Researcher: The target is a bacterial GIY-YIG domain-containing protein: MVSTAKPESSWFVYILQCCDNTLYTGITTDIDRRVREHNSSTTGSKYTKSRRPVKLVYQENAPSRSAAAAREFQIKQLDRIDKKKLITKNPA

The starting binder is an antibody Fv: VH: EVQLVQSGAEVKKPGSSVKVSCKASGGTFSMYNISWVRQAPGQGLEWMGVILVGLGVTDYAQKFQGRVTITADESTSTAYMELSSLRSEDTAVYYCAREEIGAYGSYLDYWGQGTLVTVSS VL: NFMLTQPHSVSESPGKTVTISCTRSSGSIGSNYVQWYQQRPGSAPTTVIYRDNERPSGVPDRFSGSIDSSSNSASLTISGLKTEDEADYYCQSGGGGTNPAVFGGGTKLTVL

Structure prediction before any mutation:
Amino acid sequence: MVSTAKPESSWFVYILQCCDNTLYTGITTDIDRRVREHNSSTTGSKYTKSRRPVKLVYQENAPSRSAAAAREFQIKQLDRIDKKKLITKNPA
Amino acid sequence: EVQLVQSGAEVKKPGSSVKVSCKASGGTFSMYNISWVRQAPGQGLEWMGVILVGLGVTDYAQKFQGRVTITADESTSTAYMELSSLRSEDTAVYYCAREEIGAYGSYLDYWGQGTLVTVSS
Amino acid sequence: NFMLTQPHSVSESPGKTVTISCTRSSGSIGSNYVQWYQQRPGSAPTTVIYRDNERPSGVPDRFSGSIDSSSNSASLTISGLKTEDEADYYCQSGGGGTNPAVFGGGTKLTVL
Repeated sequence: MVSTAKPESSWFVYILQCCDNTLYTGITTDIDRRVREHNSSTTGSKYTKSRRPVKLVYQENAPSRSAAAAREFQIKQLDRIDKKKLITKNPA
Repeated sequence: EVQLVQSGAEVKKPGSSVKVSCKASGGTFSMYNISWVRQAPGQGLEWMGVILVGLGVTDYAQKFQGRVTITADESTSTAYMELSSLRSEDTAVYYCAREEIGAYGSYLDYWGQGTLVTVSS
Repeated sequence: NFMLTQPHSVSESPGKTVTISCTRSSGSIGSNYVQWYQQRPGSAPTTVIYRDNERPSGVPDRFSGSIDSSSNSASLTISGLKTEDEADYYCQSGGGGTNPAVFGGGTKLTVL
């Protein structure tokens, strides 16, 4: 579910759905800019560059860069089923 | 160009179920989020739920939880909304709509033509 | 849970400006983006404003949106009214998690 909630902090952890339906996890300070970079720029990710277009399906706030990175690592360890459960509980 | 074409009008009896289809063309259906919104005669718009097609993830409005099921068939590029235990107050036009693909804070950018479901005895 | 309250109807003359309000009953209007949809008789809705104040391609700049946190409301402003603007207008917002999208009750705009 696409969230209408506005960003409240300087760091976010996010999940993208790629065109092949794989899921990409990342962190950023500006979700809108980062998603545009993933879709159109060389500063995106090699993974998403070959799987464009991508879209945001999950976001959560983090209080710092290090908290965001730790949470990103935790999410990356989840299998696909558990990532989908996360998306359902806190849609972007 | 994206188009959403819905199944035809239906007349149903109380207690039965209805399943409305929404066939998409244009774009990549697996990347679509398809919402269902209904509108009772002379009334406003009411969001029912959504499916993230390629992921198979659904979310439903609390009012309809337990009565609505939203599904998609990627092989036919068709989304479905099934509403069970119909009552006269379920008489409405049912719309499917695609969520605009963007970073976040999206909107419903393409709408089907609507399907009138009349529940009467 | 919250509601979005709109006036039932508004009217104004061609060339003038009208403002349609959308008041949130609980929680802050500024916590979630607000969208506005236009529905002409017999037609499906179309979007005229999203993310509080942004216009989709093809929507004229005489349509604008704003947020007023002091009254906990959003507004759609249509300047230079044309007869083709006569329609029903719905605001929409939502919460996070399992909260569904919420539509306002709708406002019938008459251009006299």

Where does it sit?

Modeller: All structures and outcomes here are computed, with no assay behind them. HC and LC mark the binder's heavy and light chains, each numbered sequentially.

The heavy chain covers target strand residues Gln17, Leu23 and Lys55 through Val57, and reaches helical Ile31, Lys84 and Thr88. The light chain mainly meets the target's N-terminal stretch at Thr4 and Lys6.

Researcher: What does HC Gly54→His do in the first round?

Modeller: Computed binding goes down sharply. This CDR-H2 glycine only grazes target Gln17, Asn21 and Arg80, and the variant cannot be placed reliably. The loop may need glycine's small size or backbone freedom.

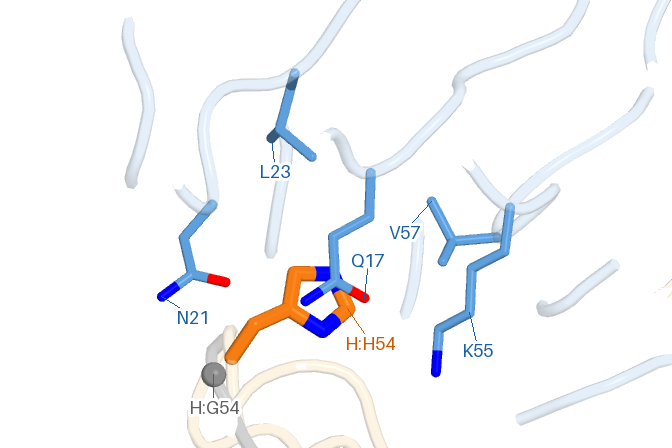
HC Gly54→His is overlaid on the earlier pose, with the old residue gray, the new one orange and target residues, including Gln17 and Asn21, blue. The close-ups each come from a single predicted structure, whose polar contacts are dashed; the description keeps to bonds found in a majority of the models.

Researcher: And HC Ala103→Glu / HC Ser106→Ala?

Modeller: That is a much poorer predicted binder, with no dependable pose. In CDR-H3, HC Ala103 lies near target Ile31, Asp32, Val35 and Leu56, while HC Ser106 brushes target Val2. Glutamate might suit that mostly nonpolar, partly acidic patch badly, but neither edit is tested alone.

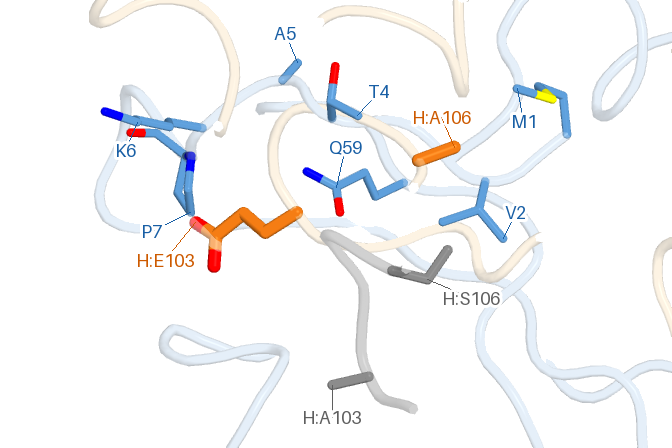
HC Ala103→Glu / HC Ser106→Ala is overlaid on the earlier pose, with target Val2, Lys6 and Gln59.

Researcher: What about HC Met31→Arg / LC Gly97→Ile?

Modeller: Predicted binding is reduced. The CDR-H1 methionine rests against target Gln17, Cys18, Cys19, Val54 and Lys55, whereas the CDR-L3 glycine just reaches target Pro91. Placing a positive charge near that lysine could be the cost, though the new pose is uncertain and either edit may contribute.

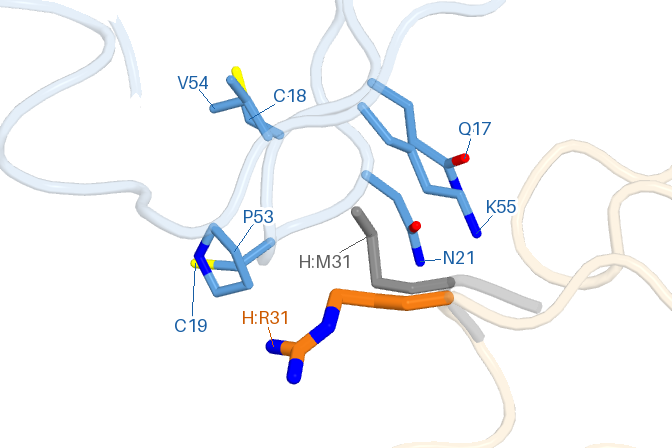
HC Met31→Arg is shown with target Cys18, Val54 and Lys55.

Researcher: How does HC Asn33→Val fare?

Modeller: It is expected to be a far weaker binder. This CDR-H1 asparagine hydrogen-bonds to target Lys55, which a valine side chain cannot do. That loss is a plausible cause, although there is no trustworthy structure to confirm it.

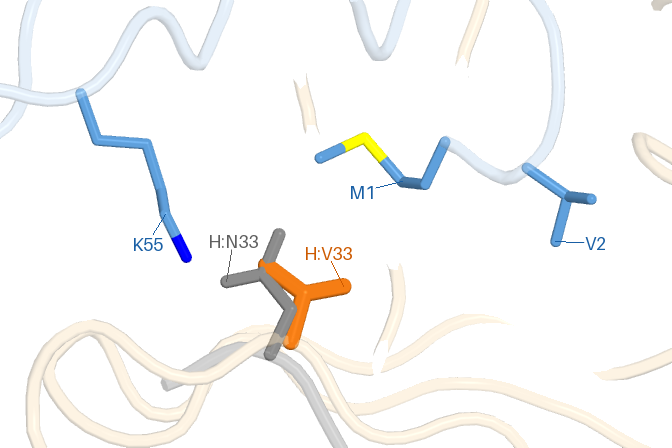
HC Asn33→Val appears with target Met1, Val2 and Lys55.

Researcher: And HC Val50→Met?

Modeller: Computed binding drops steeply, so the starting design stays in place. The valine, in CDR-H2, sits against target Met1. Methionine is also nonpolar, but longer and unbranched, so shape may be the problem. Its own contacts remain unresolved.

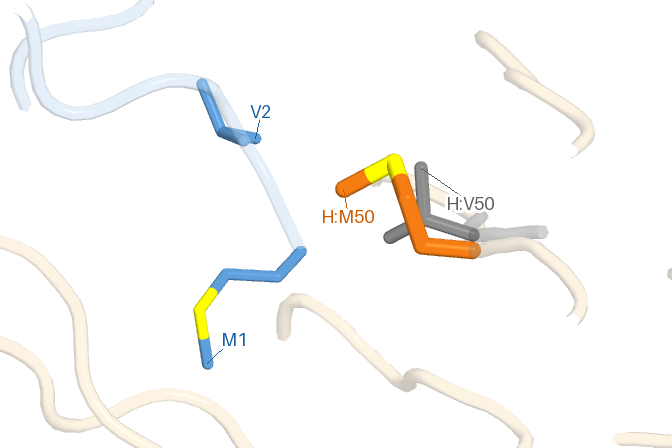
HC Val50→Met is drawn with target Met1 and Val2.

Researcher: What happens with LC Ser31→Gly?

Modeller: Predicted binding is improved, making this the best design so far. The CDR-L1 serine's backbone hydrogen bond with target Lys6 gives way to a lighter touch, the pose shifts, and HC Met31 loses its packing against target Cys19. Those losses do not explain the gain; perhaps glycine lets the loop settle more comfortably.

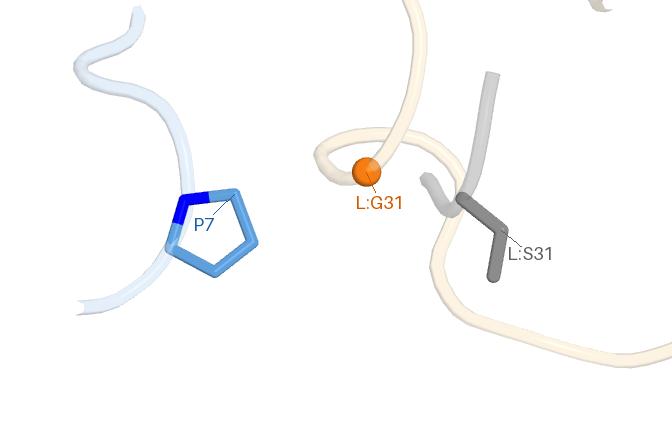
LC Ser31→Gly is shown beside target Pro7.

Researcher: On that background, what does HC Gly56→Asp / HC Ile101→Tyr do?

Modeller: Computed binding goes up, and both edits are carried forward. In CDR-H2, the aspartate just reaches target Lys84, where glycine has no steady contact. In CDR-H3, isoleucine only skims target Leu56, but tyrosine packs against both Leu56 and Val57. HC Ala103 loses a backbone hydrogen bond to target Gln59. Broader nonpolar packing and charge attraction could each help, so the credit cannot be divided.

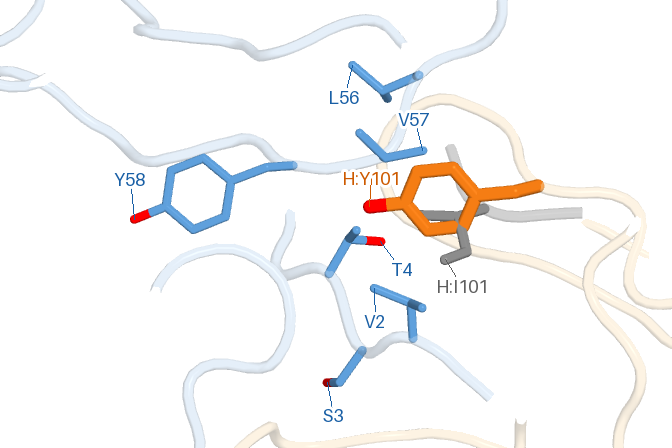
HC Ile101→Tyr appears with target Leu56, Val57 and Tyr58.

Researcher: What about HC Leu55→Tyr?

Modeller: The result is a far poorer predicted binder. This CDR-H2 leucine nestles among target Gln17, Leu23 and Val57, with its backbone hydrogen-bonded to target Lys84. A large ring with a polar tip may not fit there, and the variant finds no convincing pose.

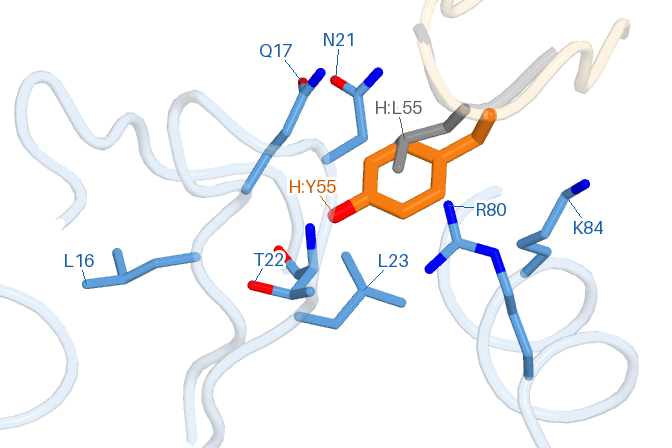
HC Leu55→Tyr is overlaid on the earlier pose, with target Gln17, Leu23 and Lys84.

Researcher: And HC Ser30→Arg / LC Gly30→Gln?

Modeller: Computed binding goes down. These CDR-H1 and CDR-L1 positions keep their backbone hydrogen bonds, to target Gln17 and Lys6 respectively, and arginine adds packing against target Asn21. However, HC Tyr101 trades target Leu56 for Pro53, and HC Ala103 loses its hold on target Ile31 and Asp32. Disturbing CDR-H3 may outweigh the local gain.

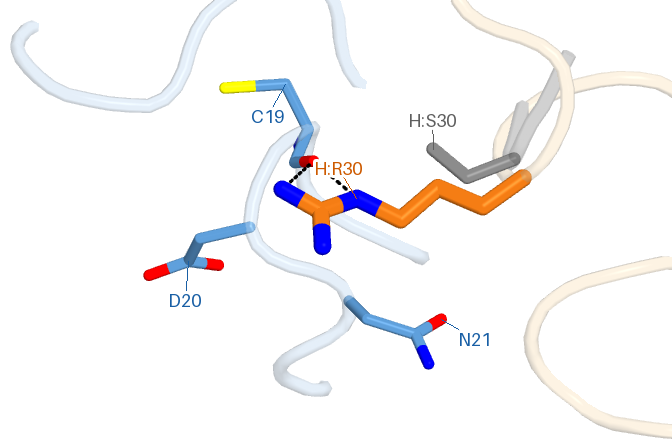
HC Ser30→Arg is drawn with target Cys19, Asp20 and Asn21.

Researcher: How does the round with HC Met31→Gln go?

Modeller: Predicted binding is greatly reduced. Glutamine keeps the backbone hydrogen bond to target Lys55, and both leans on target Pro53 and bonds to its backbone. But methionine's broad packing across target Gln17, Cys18, Cys19, Val54 and Lys55 disappears. A new polar bond seems a poor exchange for that nonpolar coverage.

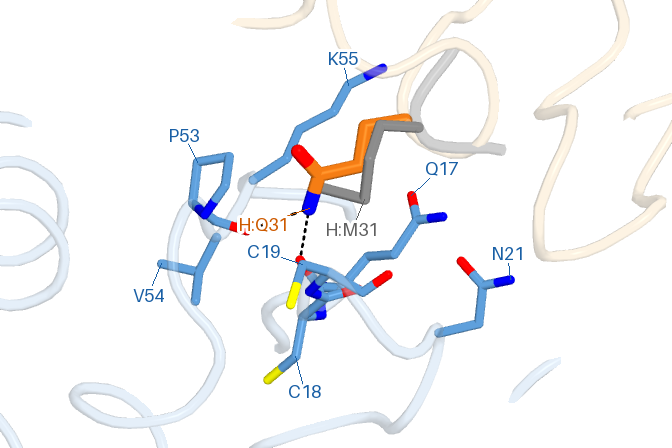
HC Met31→Gln is shown with target Cys18, Pro53 and Lys55.

Researcher: What does HC Leu52→Phe give?

Modeller: Predicted binding is essentially unchanged, so leucine stays. The ring preserves this CDR-H2 position's contact with target Val57 and adds Ile87, while HC Val57 loses target Thr88. Light-chain backbone bonds to target Lys6 also rearrange. The gains and losses may cancel.

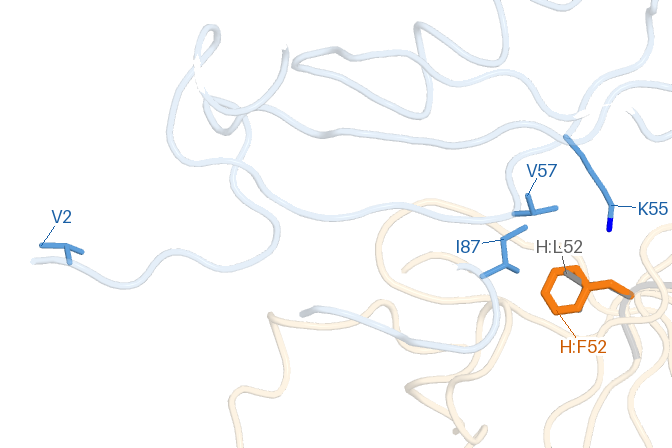
HC Leu52→Phe appears with target Val57 and Ile87.

Researcher: And HC Tyr32→His?

Modeller: This is expected to be a weaker binder. Either CDR-H1 ring only grazes target Lys55, but with histidine, HC Ala103 loses its backbone bond to target Asp32 and HC Tyr104 its packing against target Lys6. The original tyrosine may help by supporting CDR-H3.

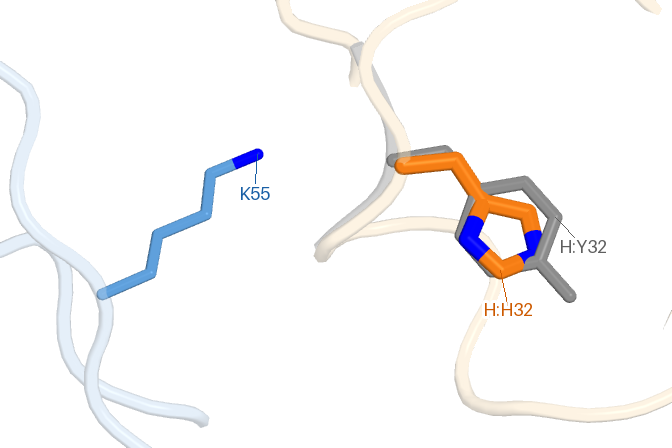
HC Tyr32→His is drawn beside target Lys55.

Researcher: What about HC Leu55→Asp / LC Gly96→His?

Modeller: Computed binding falls a long way, and no reliable arrangement emerges. The CDR-L3 glycine has only a glancing contact with target Ser3. Replacing leucine with a charge beside nonpolar target Leu23 and Val57 looks costly, although the histidine could also hurt.

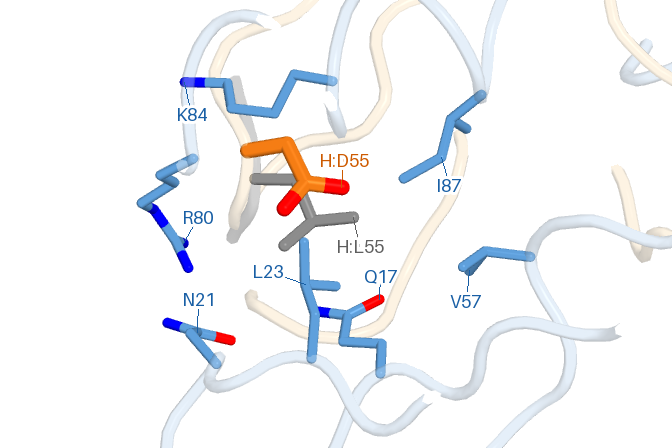
HC Leu55→Asp is overlaid on the earlier pose, with target Gln17, Leu23 and Val57.

Researcher: How does LC Asp52→Ser turn out?

Modeller: It is a better predicted binder and becomes the best design so far. The CDR-L2 aspartate forms a salt bridge with target Lys6, whereas serine makes no lasting contact. CDR-L1 backbone bonds to that lysine go too, the pose shifts, and HC Ala103 regains its backbone bond to target Gln59. Releasing the lysine may let the heavy chain sit better, though the contacts alone do not establish that.

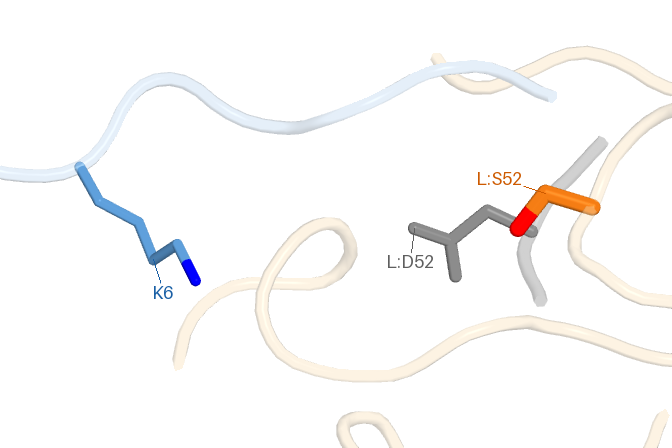
LC Asp52→Ser is shown with target Lys6.

Researcher: From there, what does HC Leu52→Val do?

Modeller: Predicted binding is reduced. Leucine packs against target Val57, while the shorter valine merely brushes it and target Gln17 and Lys55. HC Val57 picks up target Ile87, apparently without compensating. Taken with phenylalanine, this suggests the position needs at least leucine's reach.

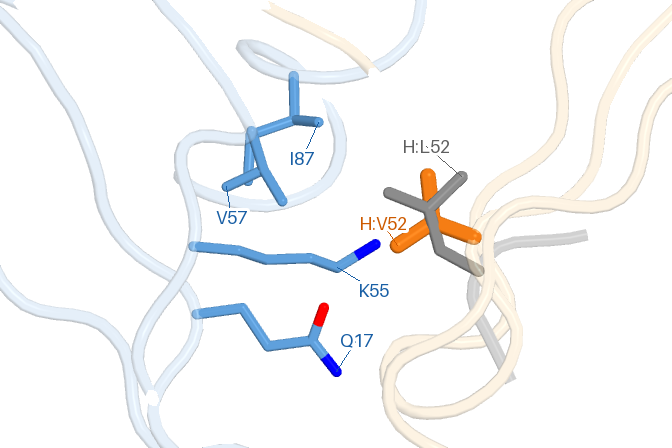
HC Leu52→Val appears with target Gln17, Lys55, Val57 and Ile87.

Researcher: And LC Thr98→Ile?

Modeller: Computed binding stays about level, and the edit is not kept. The CDR-L3 threonine skims target loop residues Lys89, Asn90 and Pro91, while isoleucine settles against target Thr88. Extra nonpolar contact here seems to offer little.

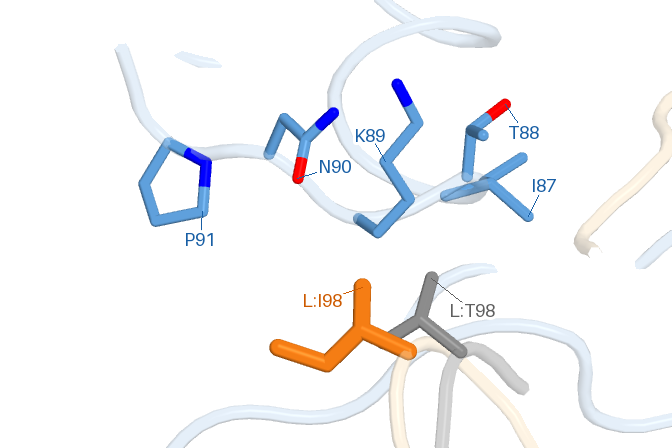
LC Thr98→Ile is drawn with target Thr88, Lys89, Asn90 and Pro91.

Researcher: Which design is best overall?

Modeller: The one carrying HC Gly56→Asp / HC Ile101→Tyr / LC Ser31→Gly / LC Asp52→Ser: VH: EVQLVQSGAEVKKPGSSVKVSCKASGGTFSMYNISWVRQAPGQGLEWMGVILVGLDVTDYAQKFQGRVTITADESTSTAYMELSSLRSEDTAVYYCAREEYGAYGSYLDYWGQGTLVTVSS VL: NFMLTQPHSVSESPGKTVTISCTRSSGSIGGNYVQWYQQRPGSAPTTVIYRSNERPSGVPDRFSGSIDSSSNSASLTISGLKTEDEADYYCQSGGGGTNPAVFGGGTKLTVL

It is a far better predicted binder than the start, with an interface modelled at moderate confidence.

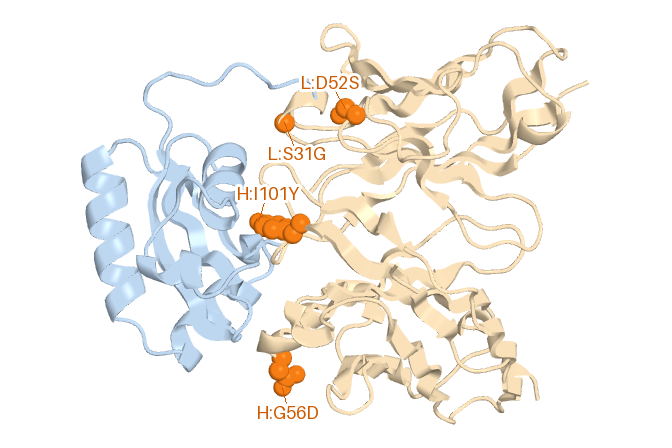
The whole final complex shows the target in pale blue, the binder in pale orange and the changed side chains as orange spheres.

Researcher: What does this target want from a binder?

Modeller: The predictions favor well-fitted nonpolar packing on and around its strands. That means HC Met31 against target Cys18 and Val54, HC Leu55 against target Leu23 and Val57, and leucine or phenylalanine at HC position 52 to reach target Val57. HC Tyr101 covers target Leu56 and Val57, and is favored together with HC Asp56. Hydrogen bonds complete the site, from HC Asn33 to target Lys55 and from the heavy-chain backbone to target Gln17, Lys55, Gln59 and Lys84.

Near target Lys6, the predictions prefer small, neutral residues at LC positions 31 and 52, even at the price of a salt bridge. They also favor keeping HC Tyr32, Val50 and Gly54. They argue against polar replacements for HC Met31, valine at HC positions 33 or 52, and a bulky ring, or probably a charge, in place of HC Leu55.